A glutamate on one of the helices of Cas2, a CRISPR-associated protein from Spirochaetales, lay at the heart of this binding site, with charged neighbors on one side and a small hydrophobic patch on the other. The binder facing it was an antibody Fv.

Target: MFVSIALDPGSEERARELSNLLAQYGFEKIQRGLWESAIVSPATLSRVKRDLDRATDAFDRIRIYQFPLEGTLVLSTLKDKKWRRLVARGGQEKTISVQTTRIVKRK

Starting design: VH: QVQLVQSGAEVKKPGASVKVSCKASGYTFTDSNINWVRQAPGQGLEWMGLIDAYSGETNYAQKLQGRVTMTTDTSTSTAYMELRSLRSDDTAVYYCARGLSRHEFDYWGQGTLVTVSS VL: DIQMTQSPSSLSASVGDRVTITCKASQNIYIFLGWYQQKPGKAPKRLIYSASSLESGVPSRFSGSGSGTEFTLTISNLQPEDFATYYCQQKFGKTSTFGQGTKLEIK

In silico complex, binder last:
């Protein structure tokens, strides 16, 4: 499954520690506080959740988005003042395609 | 300036209880965890447990479970550690330490000597 | 509880020397590790957090490294004020544990 993890750590020290933990599970830092992996098994996600629960307290906030592998996920990313469309496909496929999307101006 | 000021030294007999206080100042008390660490004479540091000053949630070292109670009084920004059924091997200096997240010990109290003797 | 095994238990060195102290954890603690210095009659002082991050005001001759189960504190160009007892501390999970300590003595 595709998994996106949003972190709001309670301290800068905790932020460093949680970043290291997620990196060891193969998550990539997409931007500050956002970590993603295109291939996560249910067993791996359970281990990640257990480690995050053990390593955090009430001053840390975490949100996890889990996307089924049987469909197409479309992501929009604003980078360098340009919108890009990223397409992630589920299952065992790791194909991501990039499509630039214009920002529509309003009068 | 962050400060943790502990209560004075105590002498106890085996079987008694002791309650050590730790008064915090210079920061928002409820934004922290208070940890308790002890050190027997000539020995290393032993983590005893913690209390979340906001929620009152506690976690105790397995060895001390059932003999220790940690509490806070948020109106006075004071943490307390009570150790019951004292034994001679509980003779130690007892420290409180603050952390903004669990198990972060960035500021320490001055220590409180508790002597348990027959 | 996670056990921390610290070595050596004592170490003799001269001013100007480079020394290394190690800690081993009984399980993966990622980088959830701190290093502390304690001088006689005083409370411990934190030197390093998150395995390798130096506390504010700590001299750069102190460095930490490692992740997972093995960690190292290195003190380069030893100074007279560095003769003290050093402890590692794991901070992963609900409970914390210290190593048994390393006493660094002047030769």
């Amino acid at each position: 499954m595709f998994v996106s993890i949003a972190l709001d750590p309670g301290s800068e020290e905790r932020a460093r520690e949680l970043s290291n933990l997620l990196a060891q599970y193969g998550f990539e830092k997409i931007q500050r506080g956002l970590w993603e992996s295109a291939i996560v098994s249910p067993a791996t996600l359970s281990r990640v959740k257990r480690d995050l629960d053990r390593a955090t307290d009430a001053f840390d906030r975490i949100r996890i988005y889990q996307f089924p592998l049987e469909g197409t996920l479309v992501l929009s990313t604003l980078k360098d003042k340009k919108w890009r469309r990223l397409v992630a496909r589920g299952g065992q496929e790791k194909t991501i395609s990039v499509q630039t999307t214009r920002i529509v101006k309003r009068k | 300036q962050v400060q943790l000021v502990q209560s004075g030294a105590e002498v106890k007999k085996p079987g008694a209880s002791v309650k050590v206080s730790c008064k915090a100042s210079g920061y928002t008390f409820t934004d922290s965890n208070i940890n308790w660490v002890r050190q027997a004479p000539g020995q290393g540091l032993e983590w005893m447990g913690l209390i979340d000053a906001y929620s009152g949630e506690t976690n105790y070292a397995q060895k001390l479970q059932g003999r220790v109670t940690m509490t806070t009084d948020t109106s006075t920004s004071t943490a307390y550690m009570e150790l019951r059924s004292l034994r001679s091997d509980d003779t130690a200096v007892y420290y409180c330490a603050r952390g903004l997240s669990r198990h972060e010990f960035d500021y320490w109290g001055q220590g409180t000597l508790v002597t348990v003797s027959s | 509880d996670i056990q921390m095994t610290q070595s050596p238990s004592s170490l003799s060195a001269s001013v100007g020397d480079r020394v290394t102290i190690t800690c081993k954890a009984s399980q993966n603690i990622y980088i959830f590790l701190g290093w502390y210095q304690q001088k006689p009659g005083k409370a411990p002082k934190r030197l390093i957090y998150s395995a390798s991050s130096l506390e504010s005001g700590v001299p750069s001759r102190f460095s930490g490294s490692g992740s997972g189960t093995e960690f190292t504190l290195t003190i380069s160009n030893l100074q007279p004020e560095d003769f003290a007892t050093y402890y590692c501390q794991q901070k992963f999970g609900k409970t914390s544990t210290f190593g048994q300590g390393t006493k660094l003595e002047i030769k």

Every structure and outcome here was predicted by a model, and none was tested experimentally. Numbering runs sequentially along each chain, not by an antibody scheme. Binder residues are labeled heavy or light, and all others belong to Cas2.

That glutamate, Glu17, began in a salt bridge with light Lys91, surrounded by light Ile31, Phe32 and Ser50. The light chain covered the target's helices, while heavy CDR-H3 reached the loops around Ser11 and Asp57.

## Step 1: Heavy S101T, light I31L

In the model, heavy S101T with light I31L appeared to leave the binder far worse at binding Cas2. Heavy Ser101 in CDR-H3 had only grazed the target, whereas light Ile31 in CDR-L1 had rested against Arg16, Glu17 and Asn20. The variant had no reliable pose to explain why such conservative substitutions cost so much, and both were dropped.

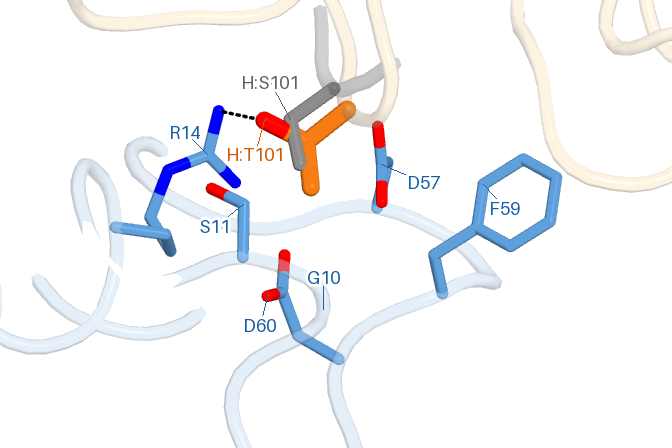
Heavy S101T near Gly10, Arg14 and Asp57, with the old side chain gray, the new one orange and target residues blue. Only one of the repeated predictions is pictured each time, with dashes for its possible hydrogen bonds; some don't hold up in repeat predictions, and the text doesn't count them.

## Step 2: Light Y30G and F92G

Swapped into the starting design, light Y30G and F92G severely impaired predicted binding. Light Tyr30 in CDR-L1 had covered Leu21, Gln24 and Asp51, and light Phe92 in CDR-L3 had covered Asp51, Arg54 and Ala55. Glycine offers no side chain and loosens loops, which may be why the model could no longer place the binder confidently.

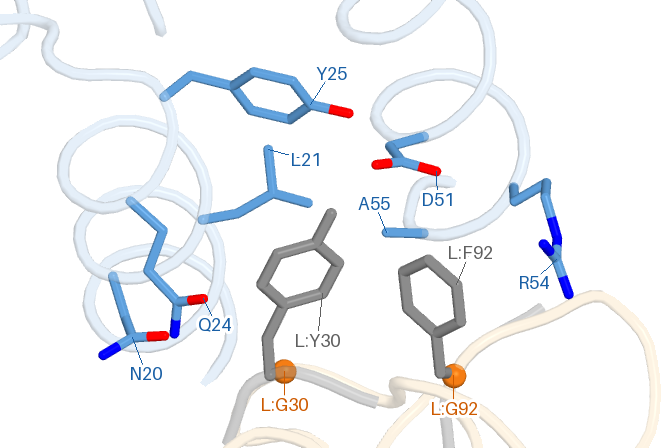
Light Y30G and F92G laid onto the earlier pose, near Leu21, Asp51 and Arg54.

## Step 3: Heavy S101R, light Y30F

Introducing heavy S101R and light Y30F raised the binder's predicted affinity. Unlike the serine, heavy Arg101 lay against Gly10 and Phe59 and hydrogen-bonded to the Gly10 backbone. Light Phe30 gave up the tyrosine's hydrogen bond to Asp51 but kept its packing and added Tyr25. Heavy Arg102 lost a backbone hydrogen bond to Arg14.

The arginine's reach, the ring's extra packing or both could account for the gain. This became the best design so far.

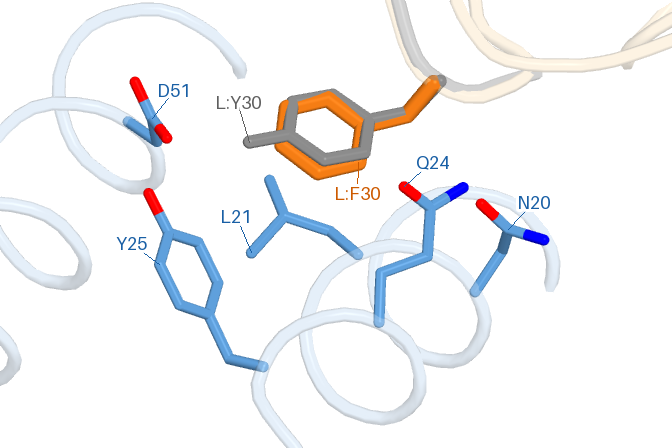
Light Y30F among Leu21, Gln24, Tyr25 and Asp51.

## Step 4: Heavy L100W and R101S

The heavy L100W and R101S variant seemed, in the model, to bind less strongly than the best design so far. Heavy Leu100 had only brushed Phe59, and the larger tryptophan still just skimmed the surface. Serine at heavy 101 surrendered the hold on Gly10 and Phe59. That loss probably mattered, although heavy Arg102 regained its bond to Arg14 and light Lys91 added packing against Glu17. Heavy Arg101 stayed.

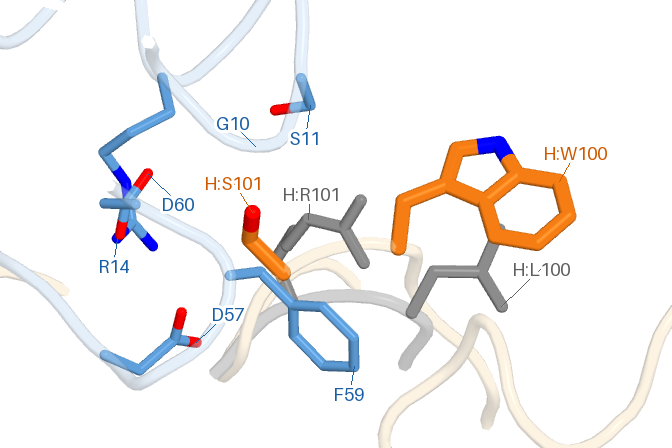
Heavy R101S and L100W near Gly10, Ser11 and Phe59.

## Step 5: Light Y49F and K91G

Light Y49F with K91G left the modeled binder much worse at binding. Light Tyr49, a framework residue, had leaned on Glu13, and light Lys91 in CDR-L3 had formed salt bridges with Glu13 and Glu17. No dependable pose emerged. Removing a positive charge from this acidic patch is the likelier cause, but the missing hydroxyl was not tested alone.

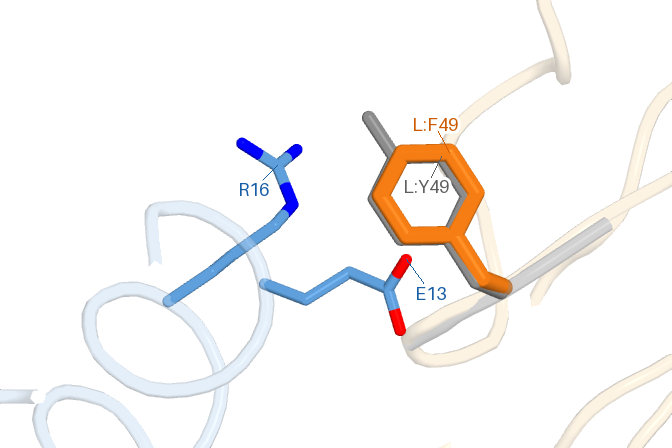
Light Y49F beside Glu13 and Arg16.

## Step 6: Light I31Y and F32L

Placed in the best design so far, light I31Y and F32L sharply weakened computed binding. These CDR-L1 neighbors had both pressed against Glu17, with light Phe32 also reaching Leu21 and Ala55. Enlarging one while shrinking the other may have spoiled a close fit, though there was no trustworthy pose to confirm it.

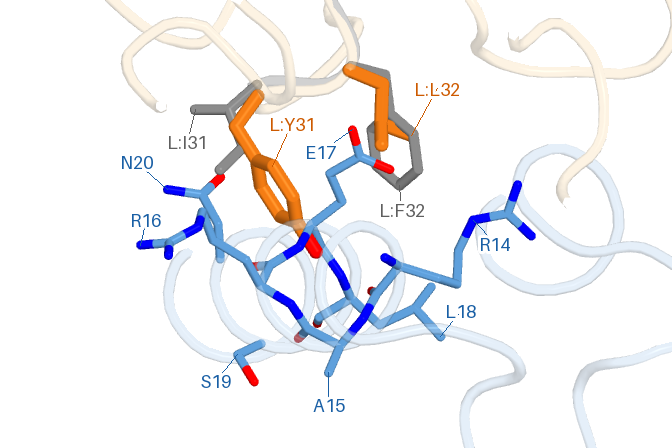
Light F32L and I31Y overlaid on the earlier pose, near Arg16, Glu17 and Asn20.

## Step 7: Heavy E104F, light F30I

Introducing heavy E104F and light F30I greatly lowered predicted affinity. Heavy Glu104 in CDR-H3 had sat against Glu13 despite their like charges, so a neutral replacement might have been expected to help. Instead, the binder had no convincing placement. Any relief was perhaps outweighed by the new ring's bulk, or by losing the light Phe30 ring from Leu21 and Tyr25.

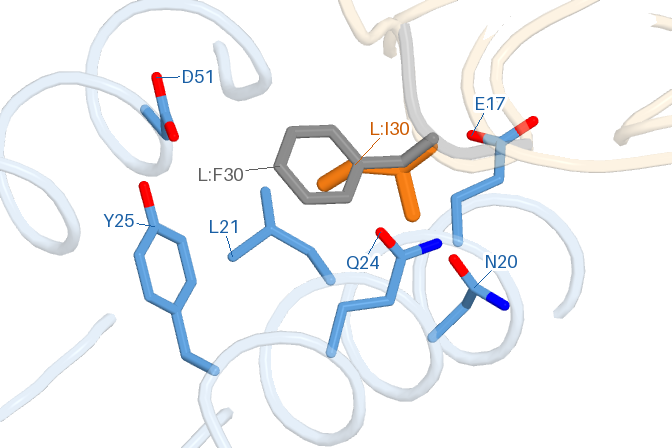
Light F30I laid onto the earlier pose, near Leu21, Gln24 and Tyr25.

## Step 8: Heavy E104G, light F30Y

The heavy E104G and light F30Y variant was predicted to bind far less strongly than the best design so far. It gave no reliable pose. Tyrosine at light 30 had fitted against Leu21 and Asp51 in the starting design, so suspicion fell on the glycine, which removed the side chain touching Glu13 and may have made CDR-H3 too flexible.

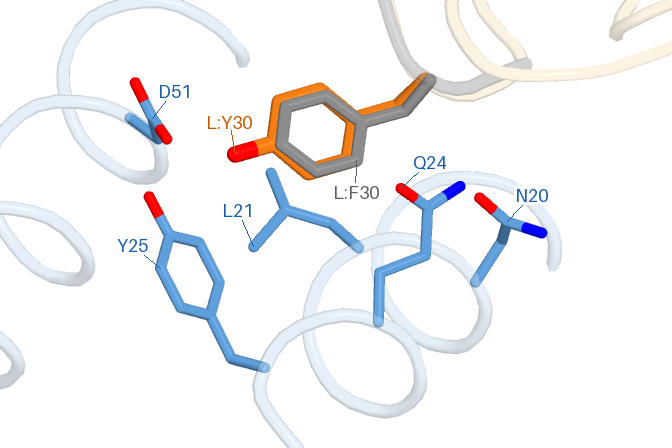
Light F30Y overlaid on the earlier pose, near Leu21, Tyr25 and Asp51.

## Step 9: Light S50H and F92Y

In the model, light S50H with F92Y appeared to make binding far worse. Light Ser50 in CDR-L2 had tucked against Arg16 and hydrogen-bonded to Glu17, in a space that may be too tight for histidine. The tyrosine added a polar group to a ring that had rested on Asp51, Arg54 and Ala55. With the pose uncertain, neither effect could be confirmed.

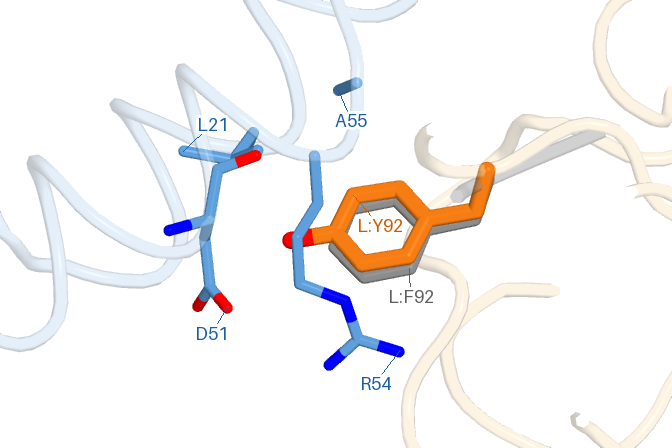
Light F92Y laid onto the earlier pose, beside Asp51, Arg54 and Ala55.

## Step 10: Heavy R102V, light F92P

Swapped into the best design so far, heavy R102V and light F92P badly impaired predicted binding. Heavy Arg102 had hydrogen-bonded to the backbones of Arg54 and Thr56 and, through its own backbone, to Asp57. Valine has no side-chain donor, while proline removed the light Phe92 ring and could have distorted CDR-L3. Either might explain why no clear pose remained.

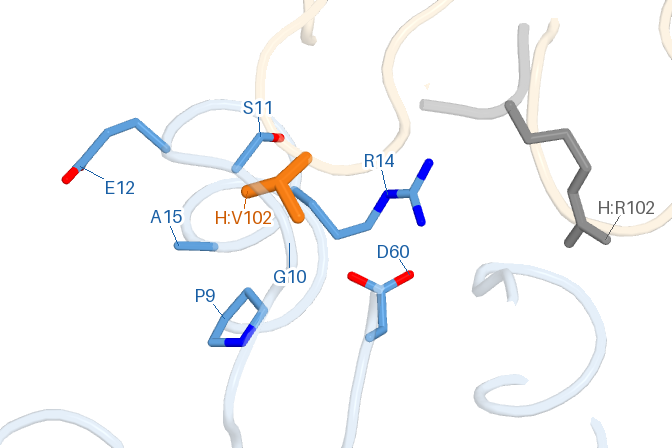
Heavy R102V overlaid on the earlier pose, near Gly10, Ser11 and Arg14.

## Step 11: Light F32L and S50Y

Introducing light F32L and S50Y cut computed affinity steeply. Both original residues had touched Glu17, the phenylalanine through packing and the serine also through a hydrogen bond. The model could not settle on a pose. As in steps 6 and 9, the surroundings of Glu17 seemed sensitive to side-chain size.

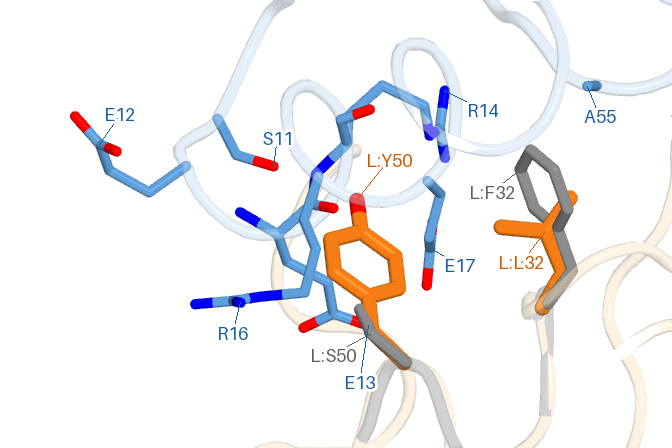
Light F32L and S50Y laid onto the earlier pose, near Glu13, Arg16 and Glu17.

## Step 12: Light F30V and F92S

The light F30V and F92S variant seemed, in the prediction, to bind much more weakly than the best design so far. The original rings had together spanned the surface from Leu21 and Tyr25 to Arg54 and Ala55. No credible pose survived, and valine and serine, like the glycines of step 2, were probably too small to cover that area.

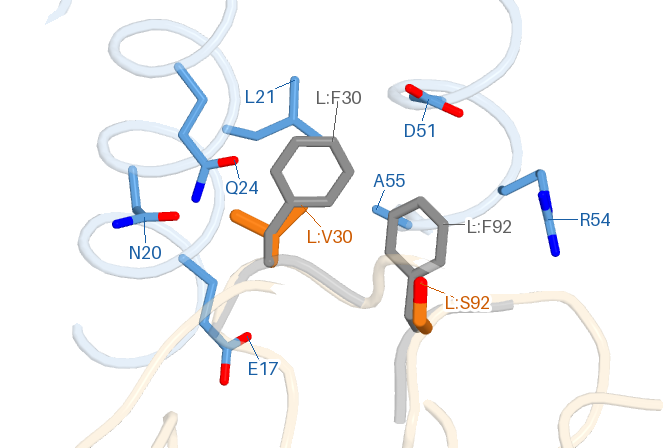
Light F30V and F92S overlaid on the earlier pose, near Leu21, Asp51 and Ala55.

## Step 13: Light F30D and Y49N

Light F30D with Y49N left the modeled binder far poorer at binding Cas2. Aspartate put a negative charge where a ring had met Leu21 and the acidic Asp51, and asparagine replaced the ring lying on Glu13. Repulsion and lost packing are both plausible, though the pose was too uncertain to show either.

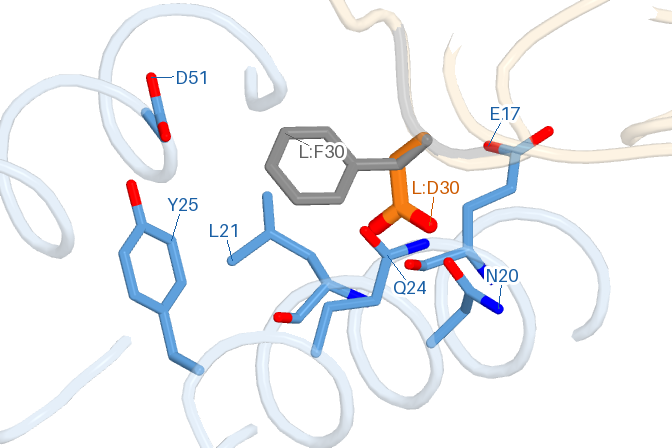
Light F30D laid onto the earlier pose, near Leu21, Tyr25 and Asp51.

## Step 14: Heavy S32A, light Q27E

Added to the best design so far, heavy S32A and light Q27E boosted predicted binding. In CDR-L1, light Gln27 had hydrogen-bonded to Arg54, and the similarly shaped glutamate turned that into a salt bridge. Heavy 32 in CDR-H1 made no lasting contact before or after. The new charge pair is the more visible explanation, although an indirect effect of the alanine remains possible. Both were carried forward.

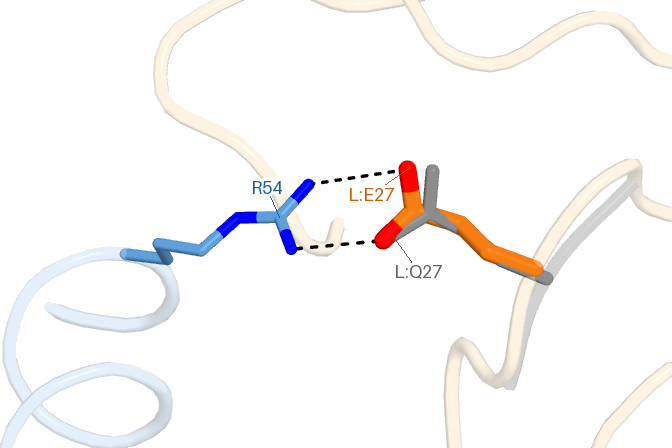
Light Q27E beside Arg54.

## Step 15: Heavy D52N and R102S

Introducing heavy D52N and R102S raised the expected affinity. Heavy Asp52 in CDR-H2 had hardly reached Phe59, but the neutral asparagine settled against it. Heavy Ser102 gave up the arginine's hydrogen bonds and made only glancing contact. Meanwhile, heavy Asn33 gained a hydrogen bond to Asp57, heavy Tyr54 met Phe59, and light Lys94 packed against Asp53.

Removing a charge beside Phe59, or a long side chain beside Asp57, may have let neighboring loops fit better. The pair was kept.

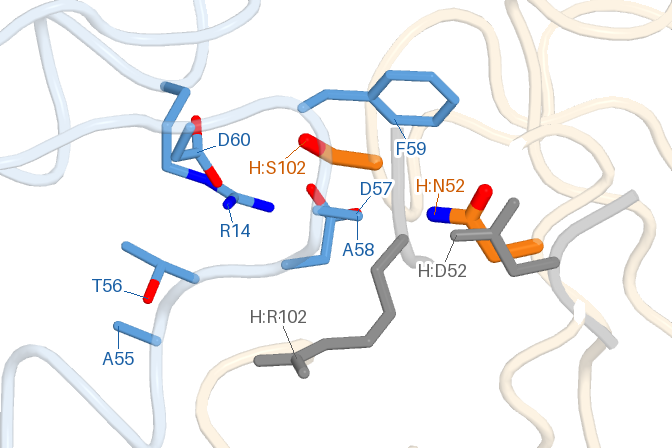
Heavy R102S and D52N near Arg14, Asp57 and Phe59.

## Step 16: Light F32Y and S52E

The light F32Y and S52E variant was computed to bind far less strongly than the best design so far. Light Tyr32 hydrogen-bonded to the Ala55 backbone but lost the phenylalanine's contact with Leu21. Light Gly93 gained a backbone bond to Arg54, while light Lys94 lost its packing against Asp53 and its bond to Thr56.

The hydroxyl may have shifted the fit unfavorably. Light 52 in CDR-L2 made no steady contact either way, though its new charge could also have mattered.

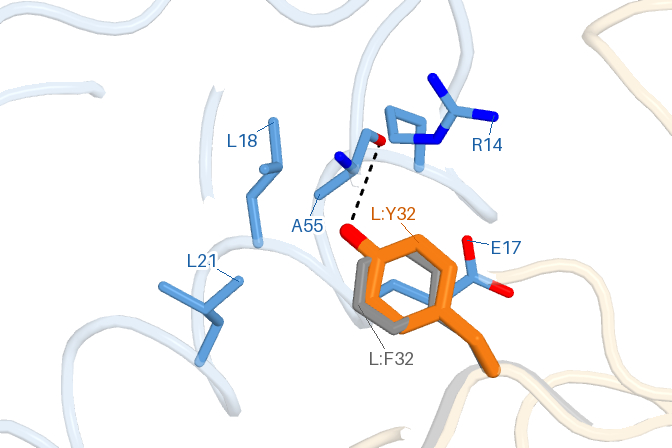
Light F32Y among Glu17, Leu21 and Ala55.

## Step 17: Light S53Y and F92Y

In the model, light S53Y with F92Y appeared to leave the binder worse at binding. Light 53 in CDR-L2 traded a hydrogen bond to Arg16 for packing, and light 92 traded packing against Asp51 for a hydrogen bond. Light Phe30 lost Tyr25, and light Ile31 and Ser50 lost Arg16, suggesting that the larger side chains displaced useful contacts nearby.

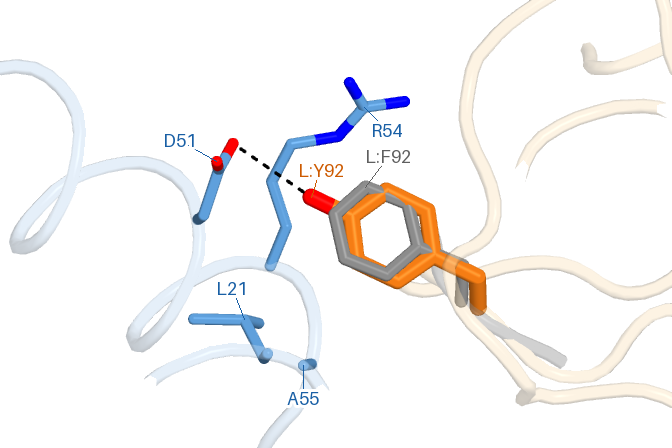
Light F92Y beside Asp51, Arg54 and Ala55.

## Step 18: Light I31N and K91Y

Swapped into the best design so far, light I31N and K91Y greatly impaired predicted binding. Light Asn31 kept Glu17 and Asn20 but lost Arg16. Light Tyr91 touched and hydrogen-bonded to Glu17, yet the salt bridges to Glu13 and Glu17 were gone. New contacts elsewhere, including light Ser67 with Gln24, did not compensate. As in step 5, the missing positive charge is a likely but unproven cause.

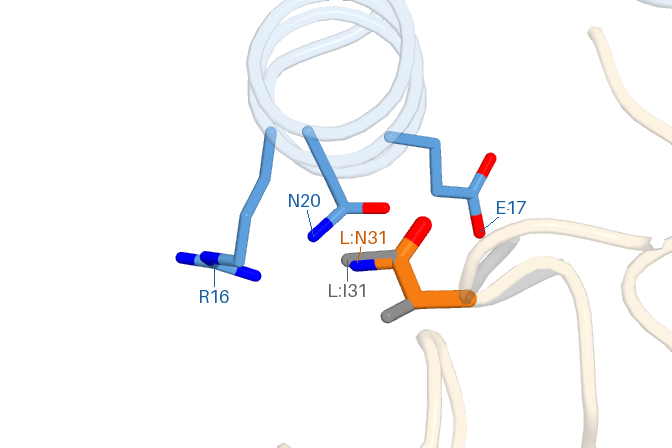
Light I31N beside Arg16, Glu17 and Asn20.

## What Cas2 wants from a binder

The best design overall came from step 15 and was predicted to bind far better than the start, with a confidently modeled interface. It carried heavy S32A, D52N, S101R and R102S, plus light Q27E and Y30F.

Final design: VH: QVQLVQSGAEVKKPGASVKVSCKASGYTFTDANINWVRQAPGQGLEWMGLINAYSGETNYAQKLQGRVTMTTDTSTSTAYMELRSLRSDDTAVYYCARGLRSHEFDYWGQGTLVTVSS VL: DIQMTQSPSSLSASVGDRVTITCKASENIFIFLGWYQQKPGKAPKRLIYSASSLESGVPSRFSGSGSGTEFTLTISNLQPEDFATYYCQQKFGKTSTFGQGTKLEIK

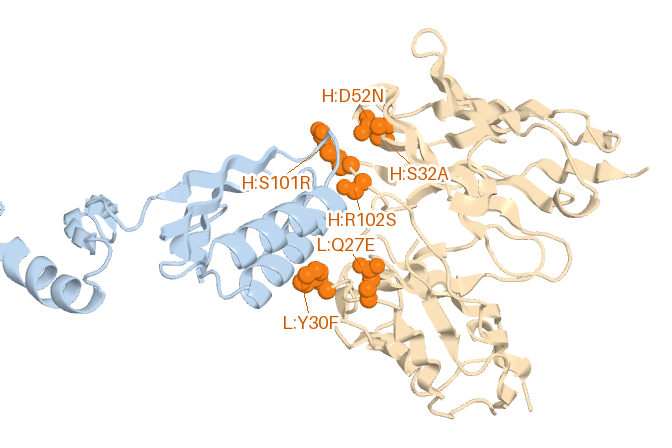
The final complex, with Cas2 pale blue, the binder pale orange and side chains that differ from the start as orange spheres.

Because substitutions came in pairs, preferences at single positions are inferences. On the helices, the predictions favored phenylalanines at light 30, 32 and 92, covering the patch around Leu21, Tyr25 and Ala55. Around Glu17 and Arg16, they favored isoleucine at light 31 and small, hydrogen-bonding serines at light 50 and 53. Complementary charges framed this core: light Lys91 with Glu13 and Glu17, light Arg46 with Glu13, light Glu27 with Arg54, and light Lys94 with Asp53.

On the target's loops, they favored a long arginine at heavy 101 reaching Gly10 and Phe59, and a neutral heavy Asn52 paired with a small heavy Ser102. Heavy Tyr54 and Asn33 completed the hold on Phe59 and Asp57.

Designs fared worse in the model when they shrank the light-chain rings, added hydroxyls at light 32 or 92, crowded light 50, or replaced light Ile31, light Lys91 or even the awkward-looking heavy Glu104. Overall, the predictions favored keeping the packing and salt bridges around Glu17 intact and seeking gains at the rim, near Arg54 and Phe59.